# Shaping a nanobody against a bacterial HARE-type helix-turn-helix protein

The starting design is a 118-residue nanobody set against helices and loops of a bacterial HTH HARE-type domain-containing protein.

Target sequence: MMPKSPPALKVADEVWIATALLHRENPGRPDFTVTEIVERARKEGLFQPPRPSVYVHAVQHCVANRRPNPGRHRMLFETGQSRRRLFRPGDPYDPAREGGKITPAREDIPTAYGELLDWYHSEYAGRRPPVREADPLLSLRGSGTALWSDEPADEYVRRLREGWE

Starting design: QVQLVESGGGLVQAGGSLRLSCAASRSGVRLLLVGWYRQAPGKQRELVADILLTGSTYYADSVKGRFTIARDNAKNTAYLQMNSLKPEDTAVYYCNAFVEDRDIEELWGQGTQVTVSS

This is the structural model for those sequences.
């Protein structure tokens, strides 16, 4: 009897599992590099062959406090250049990601990893997050990170680099 | 604008070797994950090999033991050494890289034809 084809693990869920495993394995570390997350996903072997979209999701599509381009998930939080941790309820996020996915659905991940969701809700997300900024829209307007990443300044810098070559 | 510059393809007899190169078009950027994909006529693009900034590698089963991926971070360049080539290795080979400038971007090269005659 041939086995049924399992549902394909979504890229965002692969990234989430890898990051959750890093947190569990390194409880003293507040965040990890994108490379560490990709390495951890690869070590776990959740999907073969490796998918480059894991990198894209860890960089962009899963990152709550980055403007969507175009992925709108809120599964990771950017803590610094190329540094990520799991998103906590209460963290600031880009308003265009309102309603975006925060964790995998239990049915969308292998049963063996369901306990990571239990850990997330009971241990990780249950810690008090830092006090949120008063208004995410006003914070984004006053925040150099979100505004600068989407403003003409980024385009301007890219144009200057083209001229330097 | 950063581009990936590929070289090293061509026509070779079965059993021969080729070395592909993939370099960032300017200094001031850092190559993170670099990989080669290949696409034969009528087939889907498939991952051949990749290498992370840390040096960790992946190889498709069909090339394991014959192909070696390496990187030279000082030159912002990755290399795919292809030994013991077979006619079924015939494809267009595309370099794929994640490049850190100010942000991280995914880039694809133009593609390099590799043809292995029997």
């Amino acid at each position: 009897m041939m086995p049924k084809s399992p549902p394909a693990l979504k890229v965002a869920d692969e990234v989430w599992i890898a990051t959750a495993l890093l947190h569990r394995e390194n409880p003293g570390r507040p965040d990890f590099t994108v490379t560490e997350i990709v390495e951890r996903a690869r070590k776990e072997g959740l999907f073969q062959p490796p998918r480059p979209s894991v990198y894209v999701h860890a960089v962009q599509h899963c990152v709550a406090n980055r403007r969507p381009n175009p992925g709108r998930h809120r599964m990771l939080f950017e803590t610094g250049q190329s540094r990520r941790r799991l998103f906590r309820p209460g963290d600031p996020y880009d308003p265009a990601r309102e309603g975006g996915k925060i964790t995998p659905a239990r049915e969308d991940i292998p049963t063996a990893y369901g306990e990571l969701l239990d850990w997330y809700h009971s241990e990780y997300a249950g810690r008090r997050p830092p006090v949120r900024e008063a208004d995410p829209l006003l914070s984004l307007r006053g925040s150099g990170t979100a505004l600068w990443s989407d403003e003409p300044a980024d385009e301007y810098v890219r144009r200057l680099r083209e001229g330097w070559e | 604008q950063v581009q990936l510059v590929e070289s090293g393809g061509g026509l070779v007899q079965a059993g021969g070797s080729l070395r592909l190169s993939c370099a960032a078009s300017r200094s001031g950027v850092r190559l993170l994950l670099v990989g080669w994909y290949r696409q034969a006529p009528g087939k889907q693009r498939e991952l051949v090999a990749d290498i992370l900034l840390t040096g960790s590698t992946y190889y498709a089963d069909s090339v394991k033991g014959r192909f070696t991926i390496a990187r030279d971070n000082a030159k912002n360049t990755a290399y795919l050494q292809m030994n013991s080539l077979k006619p079924e290795d015939t494809a267009v080979y595309y370099c794929n890289a994640f490049v850190e400038d100010r942000d991280i971007e995914e880039l694809w090269g133009q593609g390099t034809q590799v043809t292995v005659s029997s």

All structures and effects on binding described here come from computation, not experiment. Numbering runs sequentially along each chain, without an antibody scheme.

The binder's Leu32 and Leu33 in CDR1 and Phe98 and Ile104 in CDR3 gather around target Tyr55. CDR2 meets target Glu39, Arg42, Pro49 and Pro50, while CDR3 makes polar contacts with target Arg66 and Ser82.

## Trial 1

In CDR2, Thr54 changes to Ser and Ser56 to Thr; both original residues hydrogen-bond to target Glu39. Once these changes are made, the predicted interaction is greatly strengthened, and both are kept.

The pose shifts: Ser54 adds a backbone hydrogen bond to target Glu39, Thr56 only grazes the surface, and binder Ile104 reaches target Val34. Better seating may explain the gain, though neither change is tested alone.

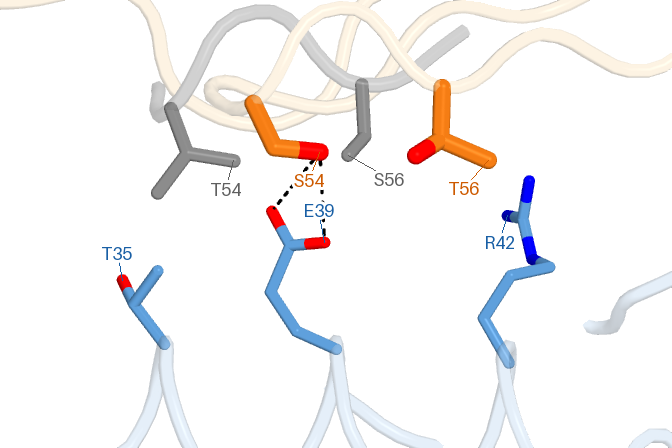
Thr54 to Ser and Ser56 to Thr, with old side chains gray, new ones orange, and target Thr35, Glu39 and Arg42 blue. Throughout, dashed lines are the polar contacts of just the one model drawn; some don't hold up in repeat predictions, and the text doesn't count them.

## Trial 2

Leu33 to His, Tyr58 to Ala and Asp103 to Glu alter all three CDRs. The old residues respectively touch target Tyr55, cover target Pro49 and Pro50, and form a salt bridge with target Arg66. The changes make predicted binding much weaker and are dropped.

No reliable pose emerges. Removing the ring from the prolines is one plausible cause among several.

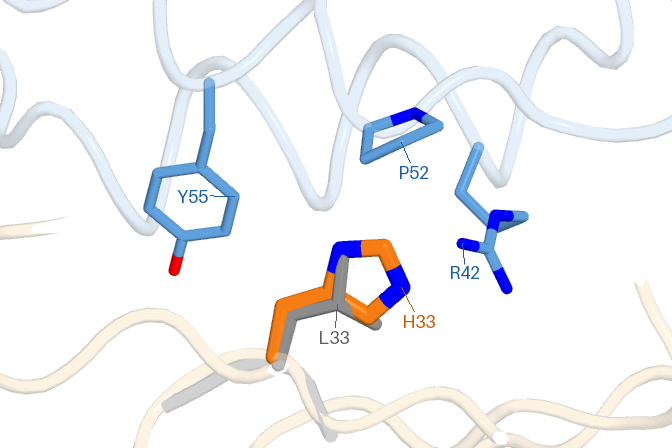
Leu33 to His, overlaid on the earlier pose, with target Arg42, Pro52 and Tyr55.

## Trial 3

Leu52, lying against target Glu39 and Arg42, changes to Asn; Arg102, which has a backbone hydrogen bond with target Gln81, changes to Thr. Afterward, the binder shows a large predicted loss in affinity relative to the best design so far.

The variant cannot be placed with confidence, perhaps because asparagine offers CDR2 too little nonpolar surface.

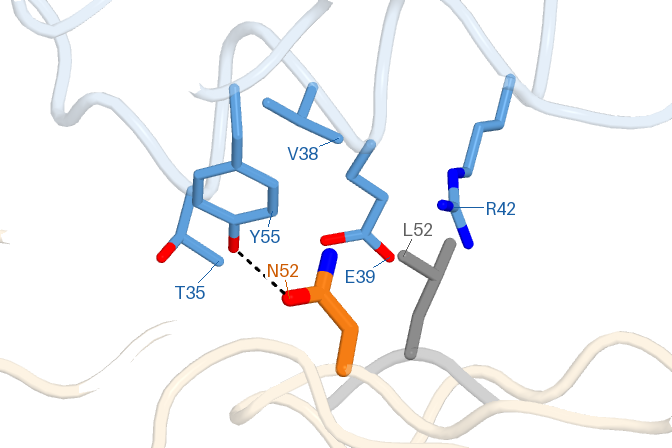
Leu52 to Asn beside target Val38, Glu39 and Arg42.

## Trial 4

Phe98 to Leu replaces a ring resting on target Pro52, Tyr55 and Val56. Modelled binding after this change is reduced, so Phe98 stays.

Leucine touches the same residues, but the binder shifts. Despite new packing elsewhere, its Leu33 leaves target Tyr55, its Tyr37 leaves target Pro52, and its Ser54 loses the backbone bond. The ring probably helps set the whole binder's position.

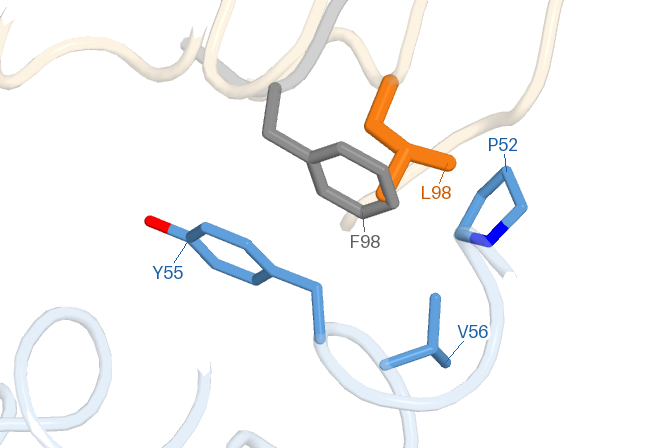
Phe98 to Leu with target Pro52, Tyr55 and Val56.

## Trial 5

Tyr58 changes to Phe, and CDR3's Glu105 and Glu106 both change to Met. Tyr58 covers target Pro49 and Pro50, Glu105 has no lasting contact, and Glu106 brushes target Pro52 and Val56. The combination appears beneficial to predicted binding and is carried forward.

In a shifted pose, Phe58 still covers the prolines, while Met106 lies against target Trp148 and Met105 skims it. Trading charges for nonpolar contact may help, but the contributions cannot be separated.

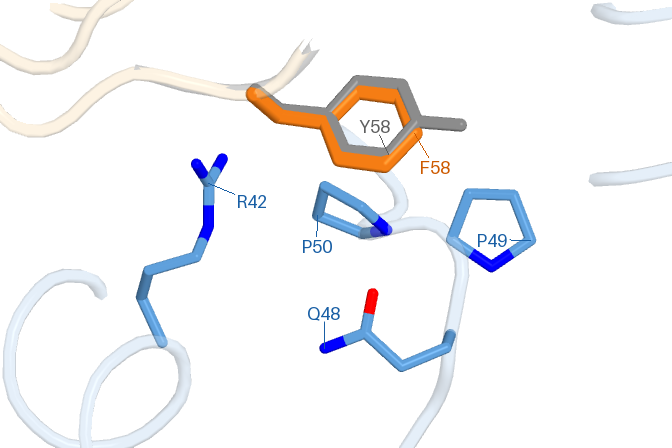
Tyr58 to Phe near target Pro49 and Pro50, with the old binder overlaid on the new pose.

## Trial 6

Leu32 to Ser and Phe98 to Trp replace two neighbours of target Tyr55. Computed affinity turns out far lower than for the best design so far.

Ser32 hydrogen-bonds to that tyrosine, but Trp98 lacks the contact with target Pro52, and the backbone bonds to target Glu39 and Gln81 disappear. The larger ring may push the binder out of position, although the serine could contribute.

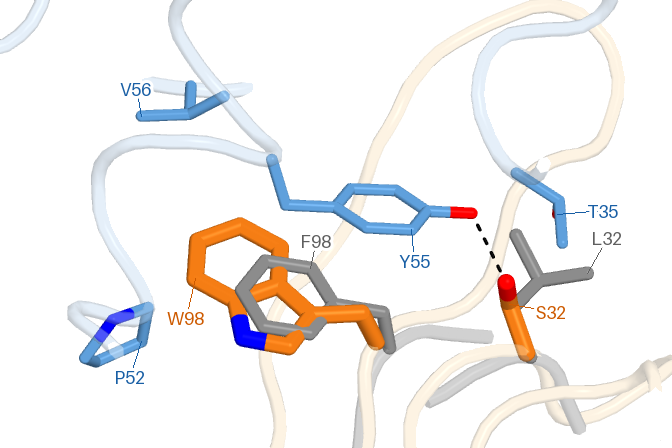
Phe98 to Trp and Leu32 to Ser near target Pro52, Tyr55 and Val56, with the old binder overlaid on the new pose.

## Trial 7

Leu52 to Tyr, Phe58 to Val and Phe98 to Leu alter the packing around target Glu39, Pro50 and Tyr55, respectively. With these changes, the modelled interaction is severely undermined, and none is kept.

No dependable pose results. Leu98 is already unfavorable alone in trial 4, and the short Val58 may compound the loss.

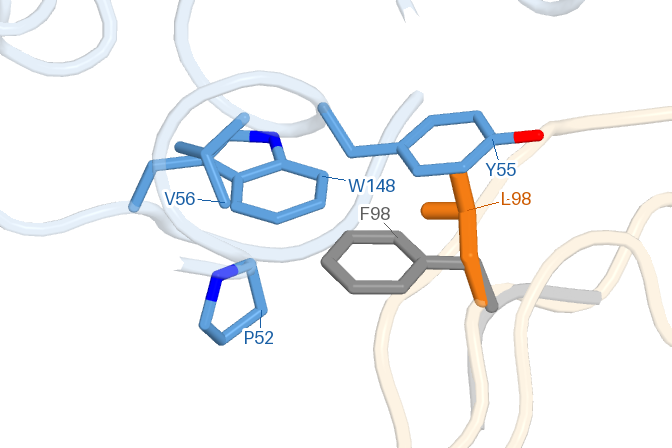
Phe98 to Leu, overlaid on the earlier pose, with target Pro52, Tyr55 and Val56.

## Trial 8

Leu33, now touching target Pro52 and Tyr55, changes to Val; Leu52, against target Glu39 and Arg42, changes to Asp. The pair makes predicted binding much weaker and is discarded.

The binder's placement is uncertain. Aspartate might repel target Glu39, and valine might not reach as far as leucine.

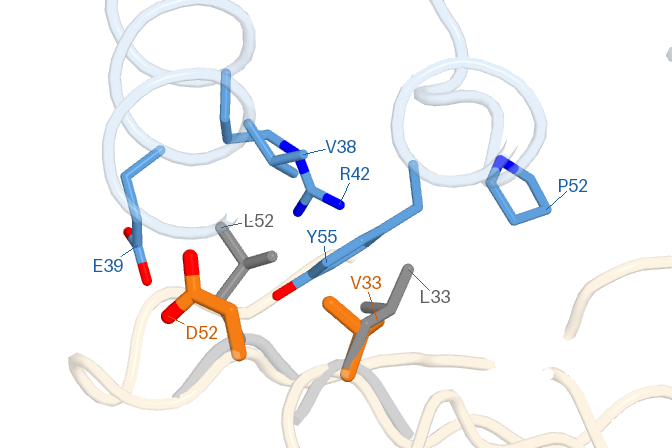
Leu33 to Val and Leu52 to Asp, overlaid on the earlier pose, with target Glu39, Arg42 and Tyr55.

## Trial 9

Leu52 to Phe enlarges the side chain facing target Glu39 and Arg42. The binder shows a predicted gain in affinity, and this variant becomes the best design so far.

Phe52 keeps both contacts and adds target Thr35 and Val38. As the pose adjusts, framework Leu47 meets target Pro50 and binder Ser54 loses its backbone bond. Broader coverage of the helix seems to outweigh that loss.

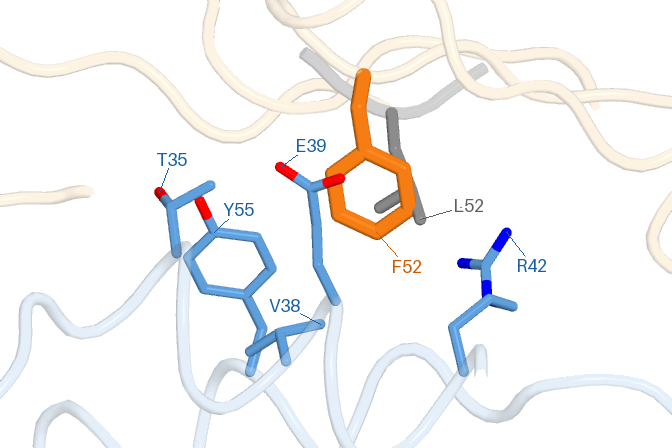
Leu52 to Phe with target Thr35, Val38, Glu39 and Arg42.

## Trial 10

Arg102, bonded to target Gln81, changes to Leu; Ile104, nestled against target Val34, Tyr55 and Val59, changes to Gln. Expected binding is sharply reduced, and both changes are dropped.

Neither new residue holds a steady contact, and binder Glu100 loses its hydrogen bond to target Ser82. Polar glutamine probably suits the hydrophobic patch poorly.

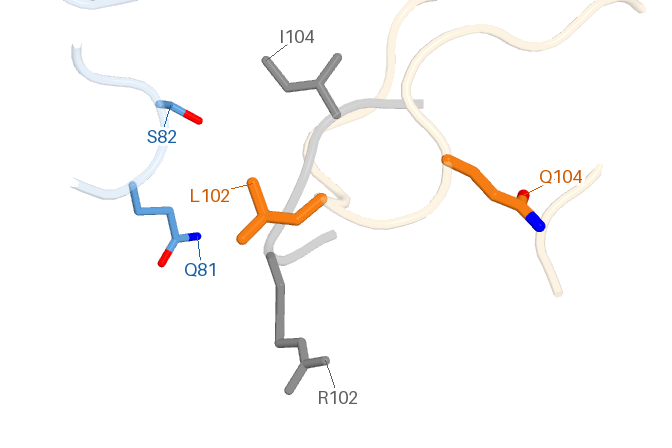
Ile104 to Gln and Arg102 to Leu with target Gln81 and Ser82, the old binder overlaid on the new pose.

## Trial 11

Phe52, spanning the target helix from Thr35 to Arg42, changes to Gln; Phe58, on target Pro49 and Pro50, returns to Tyr. The pair appears highly detrimental to predicted binding and is rejected.

Tyr58 keeps the proline contacts, whereas Gln52 gives up target Thr35 and Val38. This suggests, without isolating it, that binder position 52 is responsible.

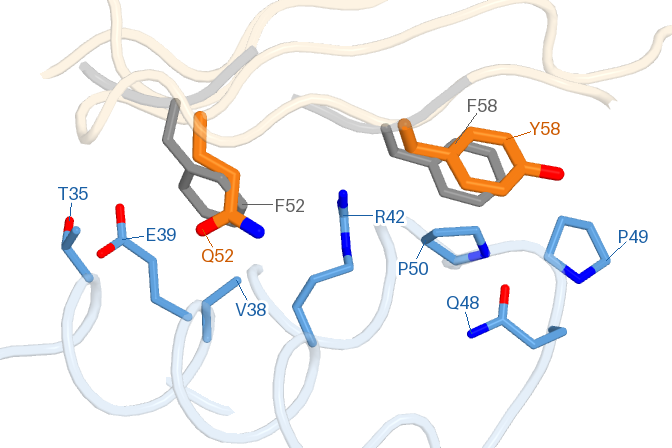
Phe52 to Gln and Phe58 to Tyr with target Thr35, Val38, Pro49 and Pro50.

## Trial 12

Phe98 to Leu is tried again, now in the design carrying Phe52, where the old ring still touches target Pro52, Tyr55 and Val56. Computed affinity turns out far lower, so Phe98 remains.

This time no reliable pose emerges. The intervening changes evidently cannot substitute for the ring.

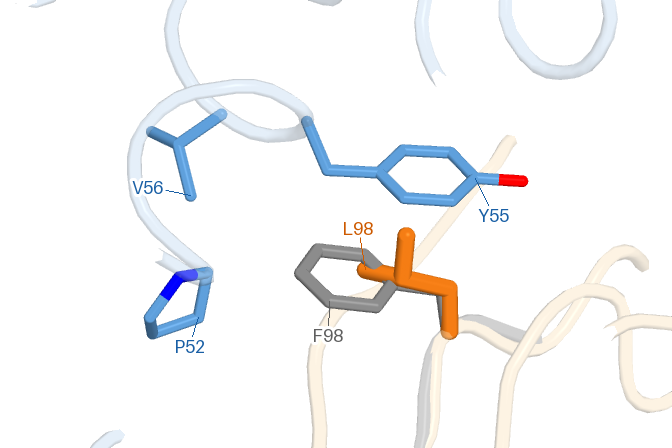
Phe98 to Leu, overlaid on the earlier pose, beside target Pro52, Tyr55 and Val56.

## Trial 13

Arg102, with its backbone bond to target Gln81, changes to Leu alone. The predicted interaction is roughly preserved, and the best design so far retains Arg102.

Leu102 makes backbone hydrogen bonds with target Gln81 and Arg141, so the arginine side chain seems dispensable. This points to Ile104 to Gln as the main liability in trial 10.

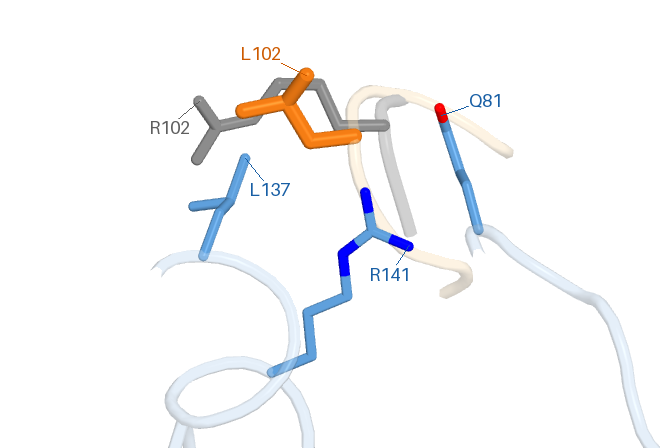
Arg102 to Leu with target Gln81, Leu137 and Arg141.

## Trial 14

Phe98 to Asp replaces the ring on target Pro52, Tyr55 and Val56 with a carboxylate. The change makes modelled binding much weaker and is dropped.

The variant has no trustworthy pose. Aspartate likely sacrifices packing and is costly to bury against nonpolar groups.

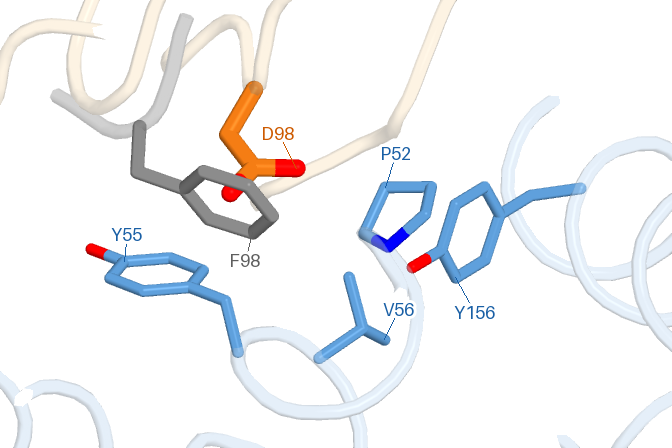
Phe98 to Asp with target Pro52, Tyr55 and Val56.

## Trial 15

Glu100, hydrogen-bonded to target Ser82, changes to Asn. The binder shows a large predicted loss in affinity relative to the best design so far.

Asn100 finds no stable partner. The shifted binder gains a salt bridge to target Arg67 but loses hydrogen bonds to target Glu39 and Gln81. Glutamate's reach or charge may anchor CDR3.

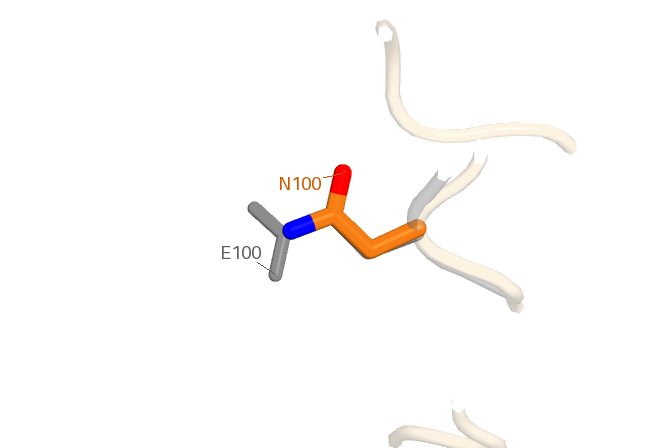
Glu100 to Asn, with the old binder overlaid on the new pose.

## Trial 16

Phe52, against target Thr35, Val38, Glu39 and Arg42, changes to Arg. Predicted binding is greatly reduced, and Phe52 stays.

No convincing pose is found. Although arginine could pair with target Glu39, it may repel target Arg42 and cover the helix less well.

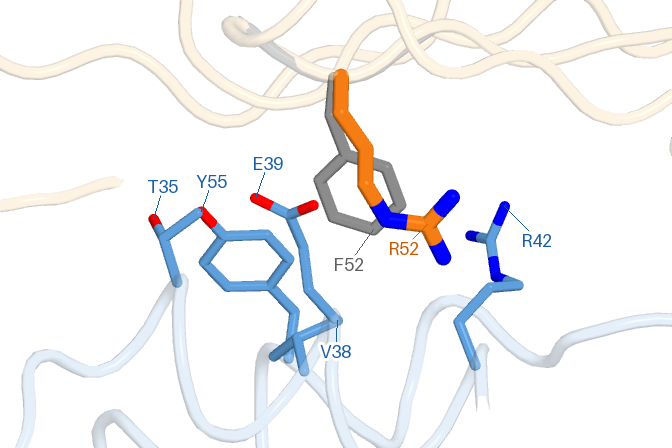
Phe52 to Arg, overlaid on the earlier pose, with target Val38, Glu39 and Arg42.

## What this target wants from a binder

The best design overall comes from trial 9 and is predicted to bind far better than the start. It carries Leu52 to Phe, Thr54 to Ser, Ser56 to Thr, Tyr58 to Phe, Glu105 to Met and Glu106 to Met.

Final design: QVQLVESGGGLVQAGGSLRLSCAASRSGVRLLLVGWYRQAPGKQRELVADIFLSGTTFYADSVKGRFTIARDNAKNTAYLQMNSLKPEDTAVYYCNAFVEDRDIMMLWGQGTQVTVSS

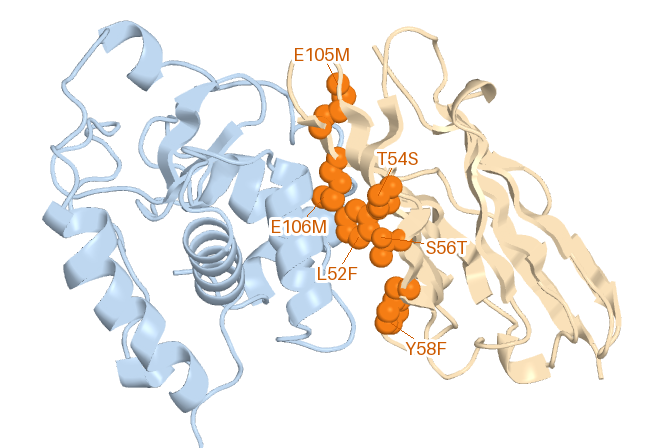
The final complex, with the target pale blue, the binder pale orange and side chains that differ from the start as orange spheres.

The predictions favor a hydrophobic center around target Tyr55, built from binder Phe98 and Ile104 and flanked by Leu32 and Leu33. In CDR2, they favor Phe52 across the target helix and, less certainly, an aromatic residue at 58 over target Pro49 and Pro50.

Around this center, the favored design links binder Glu100 to target Ser82, Ser54 to target Glu39, Asp50 to target Arg42 and Asp103 to target Arg66. Binder position 102 accepts either arginine or leucine.

The predictions argue against leucine or aspartate at binder position 98, polar or charged residues at 52, glutamine at 104, and asparagine in place of Glu100.